Side-chain substitutions in a minibinder against orotate phosphoribosyltransferase

A proline set in a helix, with a leucine and a valine beside it, marks the binding site on this orotate phosphoribosyltransferase from Nitrospirota, an enzyme of pyrimidine biosynthesis. Together they form a small hydrophobic patch surrounded by polar and charged side chains.

Target sequence: MVLTTYTMGGLVAEKNLSNRMLPLKVELANAFHETHSFKWDPATGFTLASGLKSPFYVDCRSLMAHPRSRRLVAHLAYESLREVEFDCLGGLEIGAISIATSISDFAFVAQPSRTWRTFVVRKQAKDHGLGKLIEGSFHAGDRAVVVDDVLTSGGSLLKAVAAARGAGLTVTHALVIVDRKEQDGRRKVEADGLTLVSLLTIDDLTRAQPSHQ

Starting minibinder, 69 residues: MTKEEFREEIKRRLKEAGLSPIAQQMALDHLMGMWDEAAAAGGVTEADLQEILRVLRSFEETRREIKAL

Modelled complex:
């Protein structure tokens, strides 16, 4: 249904979609609340997998389980990446798989000449060496965008970047659904020479809760 | 039209569009930021108002399209 995606023609539809970045951010923030994928409790907090406490609970896997939410993520990511020159995107299993696939599909429907291929970075190599740490459709010298669901310390994201570079990919951009703005993750990622695109920050998610202002 | 009168009109339209309270606040903060920027640049002109309203309409239209999916 390419024409449905375009709405009145390709180039005009793309300009209208660009005017939609902020409304799409707003709708994605709403989706986090509607799907119960975000909670904010500064008094009691939440214990993260690392053992550290945070006033925020963010569950992008729950968010991505909903078709409307996946489409919002993909649409906003497409708008954020449309001026970036790259060939493929991917990231660390498992969270990045649905993100990369959804973005690739959206971009192809929006502009069929656009063939952003996908890859997956394994947590552990299947065989020996970095060549088996990454799977999917890519070639040495390809430009890659590395994606992840939530940025905290940046460790997961940078692990995926290192694996992609080890396989011969050029990585200059990374994308996350949510930058938590905790544990200095953005600075670490940018210090690695990456341009970080975040679809939302934790501030976007907390904005409309006056009791926590 | 005063800033507060404009703010209340924006709030009314965002609510009528069916945005959640969080989405309403995010959109409102942005739209009123545009007002503040224009005011700081020498006053809110008719062109500034039309630009703010165009962005407001993009919120309304995007919401309508998402609800139709």
């Amino acid at each position: 249904m390419v024409l449905t995606t375009y709405t009145m023609g390709g180039l005009v539809a793309e300009k209208n979609l660009s005017n939609r970045m902020l409304p799409l951010k707003v709708e994605l923030a709403n989706a986090f609340h509607e799907t119960h994928s975000f909670k904010w409790d500064p008094a009691t907090g939440f214990t993260l997998a690392s053992g550290l406490k945070s006033p925020f609970y963010v569950d992008c896997r729950s968010l991505m389980a909903h078709p409307r939410s996946r489409r919002l993520v993909a649409h906003l990511a497409y708008e954020s990446l449309r001026e970036v020159e790259f060939d493929c995107l991917g990231g660390l299993e498992i969270g990045a798989i649905s993100i990369a696939t959804s973005i690739s599909d959206f971009a192809f429907v929006a502009q069929p000449s656009r063939t952003w291929r996908t890859f997956v970075v394994r947590k552990q190599a299947k065989d020996h060496g970095l060549g088996k740490l990454i799977e999917g459709s890519f070639h040495a010298g390809d430009r890659a965008v590395v994606v992840d669901d939530v940025l905290t310390s940046g460790g997961s994201l940078l692990k995926a970047v290192a694996a992609a570079r080890g396989a011969g990919l050029t990585v200059t951009h990374a994308l996350v659904i949510v930058d938590r703005k905790e544990q200095d993750g953005r600075r670490k990622v940018e210090a690695d020479g990456l341009t970080l695109v975040s679809l939302l920050t934790i501030d976007d998610l907390t904005r409309a809760q006056p009791s926590h202002q | 039209m005063t800033k507060e009168e404009f703010r209340e009109e924006i709030k009314r339209r965002l609510k009528e569009a069916g945005l959640s309270p969080i989405a309403q606040q995010m959109a409102l903060d942005h739209l009123m930021g545009m007002w503040d920027e224009a005011a700081a640049a020498g006053g809110v002109t008719e062109a500034d108002l039309q630009e703010i309203l165009r962005v407001l309409r993009s919120f309304e239209e995007t919401r309508r399209e998402i609800k139709a999916l």

The patch consists of target L22, P23 and V26, and the binder lies across it with its second and third helices. Each variant is built on and compared with the reference, meaning the best design so far. However reasonable they look, all structures and binding effects described here are computed, and none has been measured.

1. S20->N is predicted to bind more weakly than the starting design. Binder S20 lies in the loop before helix 2 and forms a hydrogen bond with target N30. Asparagine bonds to the same partner, so the contacts do not explain the decrease. Serine stays.

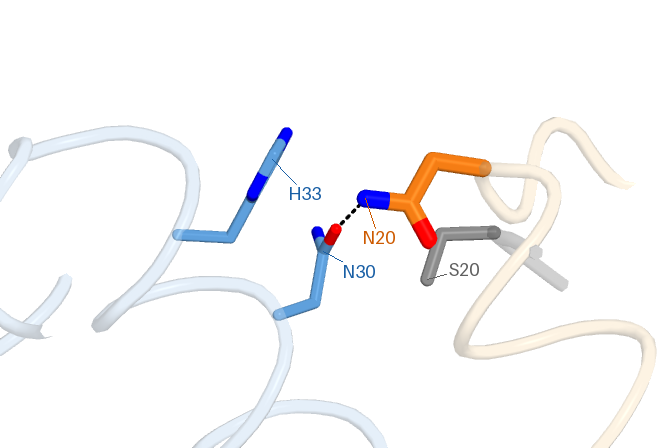
Binder S20->N beside target N30 and H33, with the old side chain in gray, the new one in orange and target residues in blue. In every panel, a dashed line is a polar contact in that particular model; the discussion ignores those that don't recur across predictions.

2. With I66->K, predicted affinity decreases sharply. Binder I66, in helix 3, rests against target E27 and L72 and makes a backbone hydrogen bond to target R68. The variant cannot be placed reliably on the target, so its contacts are unknown. Lysine may be a poor replacement because it brings a charge to a spot beside a leucine and an arginine.

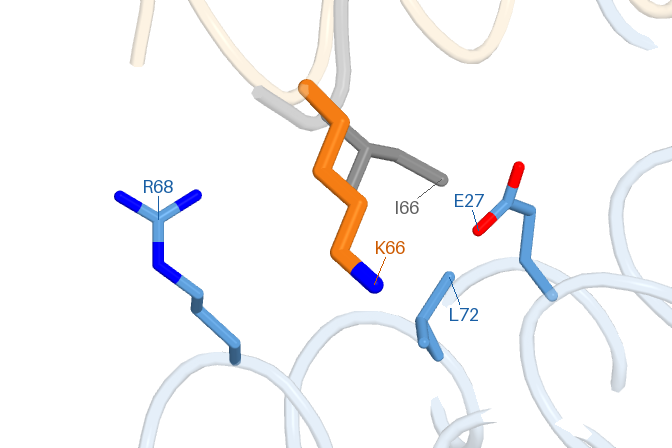
Binder I66->K laid onto the reference pose, with target E27, R68 and L72.

3. F59->H is predicted to bind more tightly. From helix 3, binder F59 covers target L22, P23 and V26, and histidine touches the same residues. The partners alone do not account for the gain, though the smaller ring may fit the patch more comfortably. This variant becomes the reference.

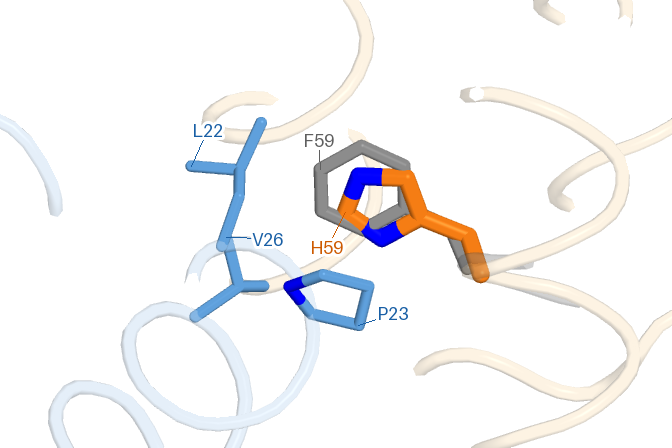
Binder F59->H with target L22, P23 and V26.

4. S58->W is predicted to be tolerated, with little change in affinity. Binder S58, in helix 3, hydrogen-bonds to the backbone of target N19, whereas tryptophan lies against target N19 and R20. Among the changes elsewhere, binder E37 gains a salt bridge to target K15, while binder E65 loses its bridge to target R20. Gains and losses appear to cancel, and the reference keeps S58.

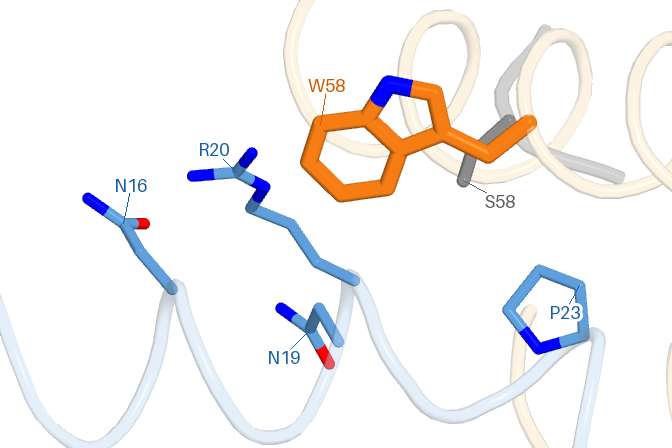
Binder S58->W with target N16, N19, R20 and P23.

5. R63->M is predicted to be severely damaging. Binder R63 extends from helix 3 to form a salt bridge with target E27. Methionine is also long and flexible but carries no charge, and no dependable model of the complex emerges. This suggests that the charge pair helps hold helix 3 in place.

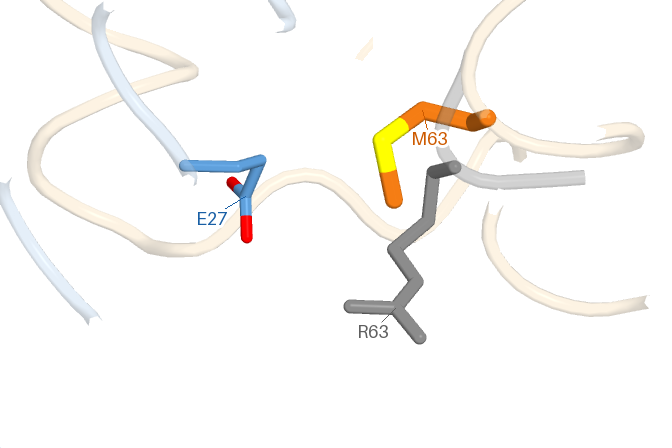
Binder R63->M with target E27.

6. A23->Y is predicted to bind far more weakly. Binder A23, in helix 2, only grazes target V26 and N30, and the tyrosine variant has no well-defined position on the target. Light contact need not mean spare room: an alanine can sit where two helices approach too closely to admit a ring, as seems likely here.

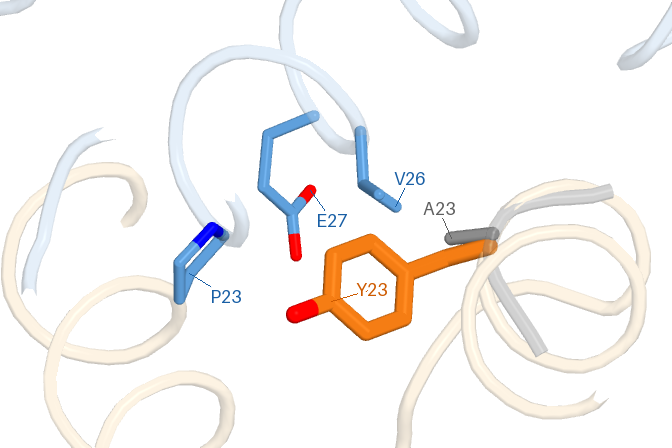
Binder A23->Y laid onto the reference pose, with target P23, V26 and E27.

7. For S20->Q + I66->H, predicted affinity decreases steeply. Binder Q20 exchanges serine's hydrogen bond to target N30 for a backbone one and leans on target N30 and H33. Binder H66 retains isoleucine's partners, target E27 and L72, and adds target L24 and a backbone hydrogen bond to target R68. The binder shifts, however, and its M26 loses target A29 and A208, while its S58 loses the bond to target N19. The new contacts seem not to repay these losses, and neither substitution can be blamed alone.

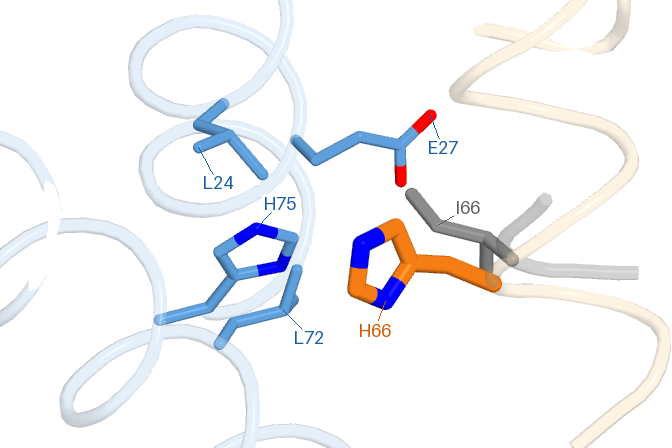
Binder I66->H with target L24, E27, L72 and H75.

8. I22->V + E65->Y is predicted to be damaging. Binder I22, in helix 2, touches target N30, H33 and A208, and the shorter valine no longer reaches N30. In helix 3, tyrosine replaces the salt bridge from binder E65 to target R20 with a hydrogen bond to target R71. The binder also moves on the target. Reduced packing, the missing charge pair or both could be responsible.

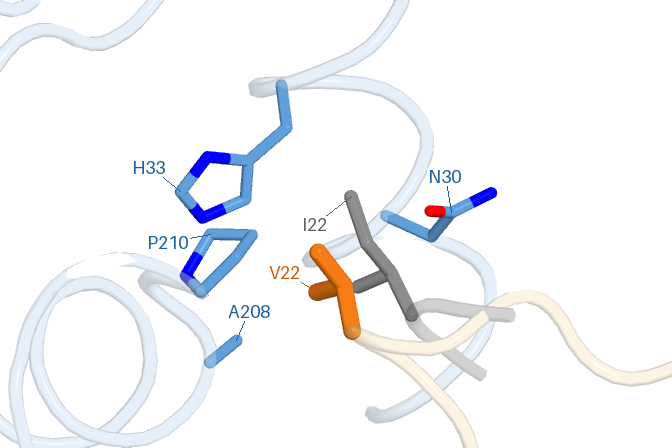
Binder I22->V with target N30, H33, A208 and P210.

9. R63->A causes a large decrease in predicted affinity. Alanine cannot make the salt bridge to target E27, and the modelled binding mode becomes uncertain. Long and short neutral side chains have now fared alike, which points to arginine's charged tip as the feature that matters.

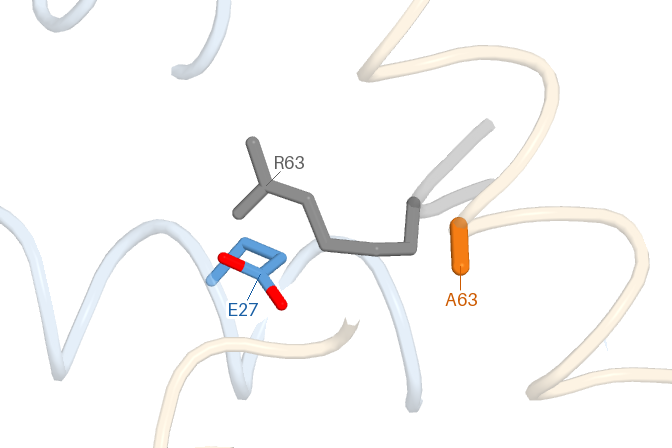
Binder R63->A with target E27.

10. L19->Q is predicted to bind more weakly. Binder L19, in the loop before helix 2, makes only glancing contact with target E27, and glutamine merely brushes target V26 and E27. Such faint contacts explain little. Leucine may support the shape of the loop, or suit the nearby target valine better than an amide does.

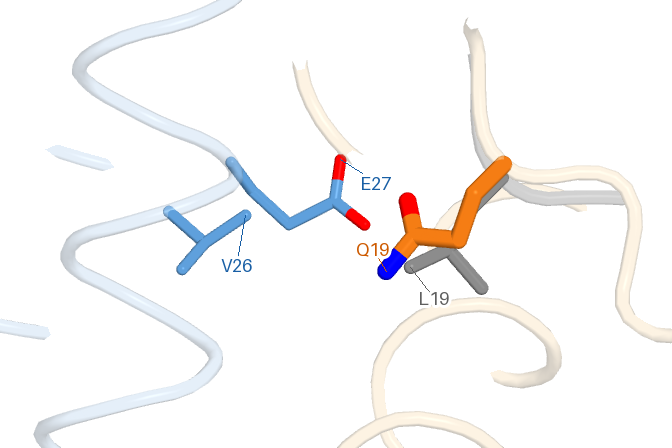
Binder L19->Q with target V26 and E27.

11. V55->L + R63->M is predicted to be highly damaging. In the reference, binder V55 in helix 3 just reaches target L22, and binder R63 pairs with target E27. The variant yields no trustworthy complex. Because R63->M behaves this way by itself, the result shows only that leucine at position 55 does not rescue it.

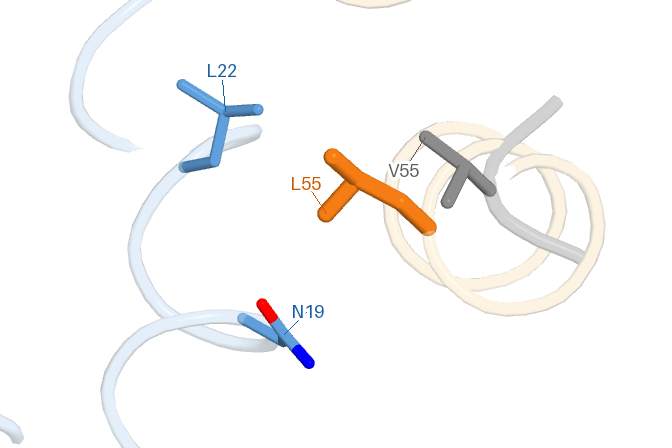
Binder V55->L with target N19 and L22.

12. With A23->R, predicted affinity decreases greatly. Alanine's methyl group sits lightly against target V26 and N30, while the arginine variant cannot be positioned with any certainty. A flexible, charged side chain shares the fate of the aromatic tyrosine, so size is the likeliest common problem.

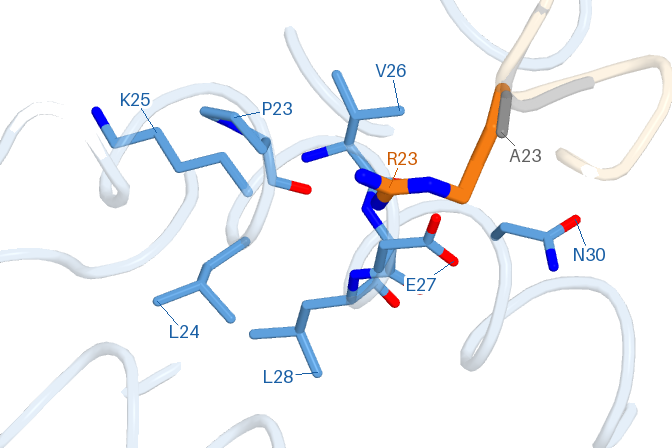
Binder A23->R laid onto the reference pose, with target P23, L24, K25, V26, E27, L28 and N30.

13. H59->L leaves predicted affinity about the same. Leucine meets target L22, P23 and V26, just as histidine does. The binder shifts so that its L19 reaches target V26 and its S20 reaches target H33, but its I22 loses target H33 and its M26 loses target A29 and A208. The exchange appears even, suggesting that greater hydrophobicity alone is not enough here. The reference keeps H59.

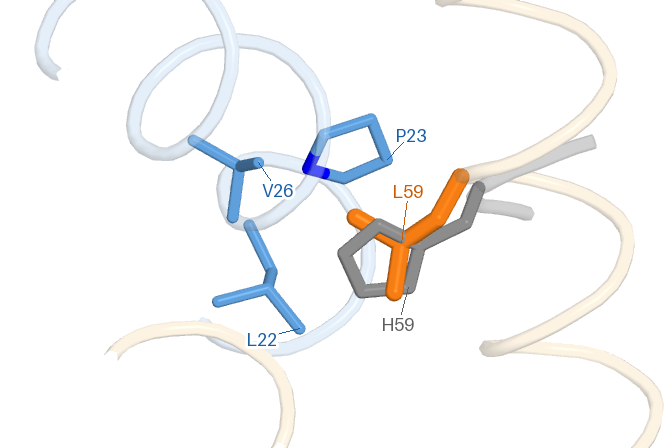
Binder H59->L with target L22, P23 and V26.

14. H59->V is predicted to be advantageous. Valine keeps target L22 and P23 but, in this model, gives up target V26. The binder resettles, with its L19 against target V26 and its S20 adding a backbone hydrogen bond to target N30 and contact with target H33. Some contacts lapse, including the bond from binder S58 to target N19. Leucine produces similar loop contacts without a gain, so the benefit may lie in how a compact, beta-branched side chain fits the patch. V59 is carried forward in the new reference.

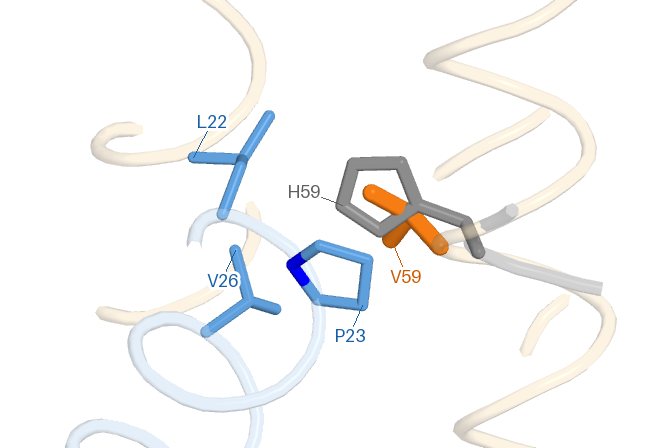
Binder H59->V with target L22, P23 and V26.

15. For S20->F + M26->V, predicted affinity increases greatly. Binder F20 loses serine's side-chain hydrogen bond to target N30 but keeps the backbone one, and its ring spreads over target N30, H33 and E34. In helix 2, binder V26 retains methionine's contacts with target K25, V26 and D204 and releases target A29, which binder A23 now touches. Broader packing by the ring and a closer fit around the shorter valine are both plausible causes, but their contributions cannot be separated. Both substitutions enter the reference.

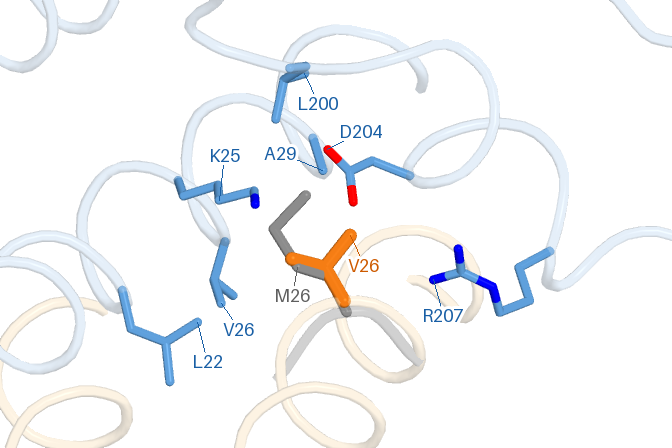
Binder M26->V with target L22, K25, V26, A29, L200, D204 and R207.

16. S58->T + V59->D is predicted to bind much more weakly. In the current reference, binder S58 skims target P23, and binder V59 nestles against target L22, P23 and V26. No convincing bound arrangement is found for the variant. Burying a carboxylate on this hydrophobic patch is the probable cost, since it would shed water without gaining a polar partner, although threonine may contribute too.

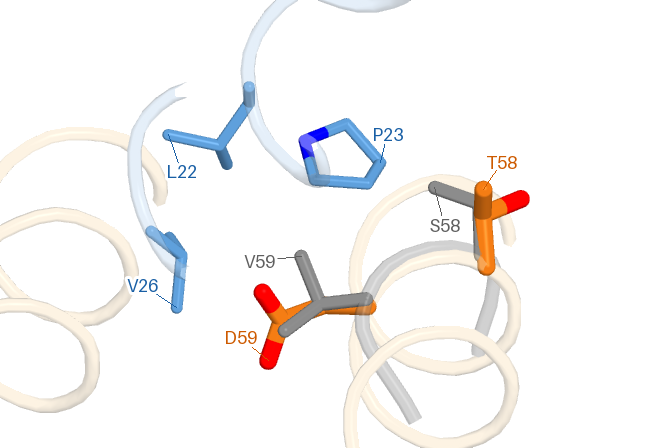
Binder S58->T + V59->D laid onto the reference pose, with target L22, P23 and V26.

17. F20->V + Q25->A is predicted to be tolerated, with no clear gain or loss. Binder V20 keeps the backbone hydrogen bond to target N30 and the packing against target N30 and H33, but does not reach target E34. In helix 2, binder A25 touches target R207 and A208 as glutamine does. Unless the two effects offset each other, neither the aromatic ring nor the glutamine amide seems essential. The reference is unchanged.

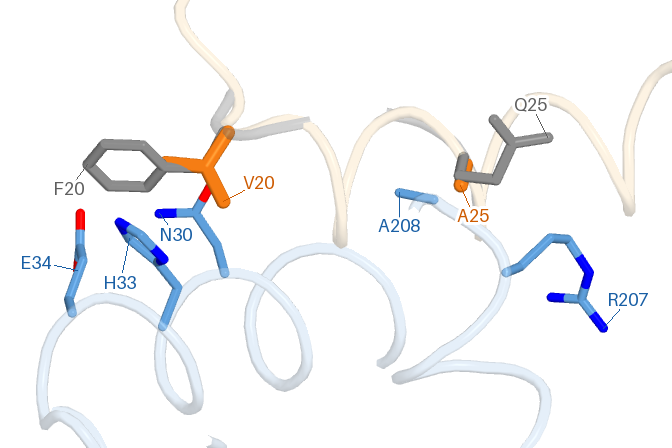
Binder F20->V + Q25->A with target N30, H33, E34, R207 and A208.

The best design overall is variant 15, which differs from the start by S20->F + M26->V + F59->V. It is predicted to bind far more tightly than the starting design, and its interface is modelled with confidence.

Final sequence: MTKEEFREEIKRRLKEAGLFPIAQQVALDHLMGMWDEAAAAGGVTEADLQEILRVLRSVEETRREIKAL

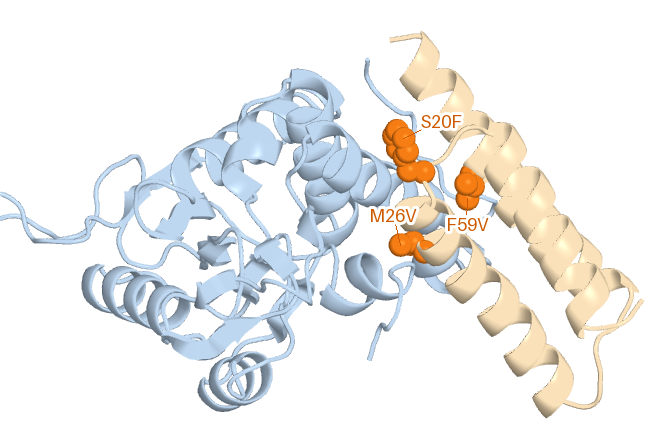
The final complex, with the target in pale blue, the binder in pale orange and the side chains that differ from the start as orange spheres.

The predictions favor compact side chains at the center of this interface. Against target L22, P23 and V26, valine does best at binder position 59, ahead of histidine and leucine, with phenylalanine behind them. Aspartate there, tested only alongside S58->T, is strongly disfavored. Binder position 23 favors alanine over bulky residues, and valine at binder position 26 is part of the best combination.

Toward the edge, the predictions favor a hydrophobic residue at binder position 20, either phenylalanine or valine, lying over target N30 and H33 with a backbone hydrogen bond to N30. The evidence for both comes from paired substitutions. Nearby, binder L19 is preferred to glutamine, and paired evidence more tentatively supports keeping binder I22, as well as E65 in helix 3.

The clearest polar preference is for arginine at binder position 63, paired with target E27, while isoleucine is the favored residue among those tried at binder position 66. The final model also holds a salt bridge from binder D29 to target R207 and a hydrogen bond from binder H30 to target N19, though no variant tests them. On these predictions, a binder should avoid bulk at position 23, an amide at position 19 or 20, a neutral residue at position 63, and charge against the hydrophobic surfaces facing positions 59 and 66.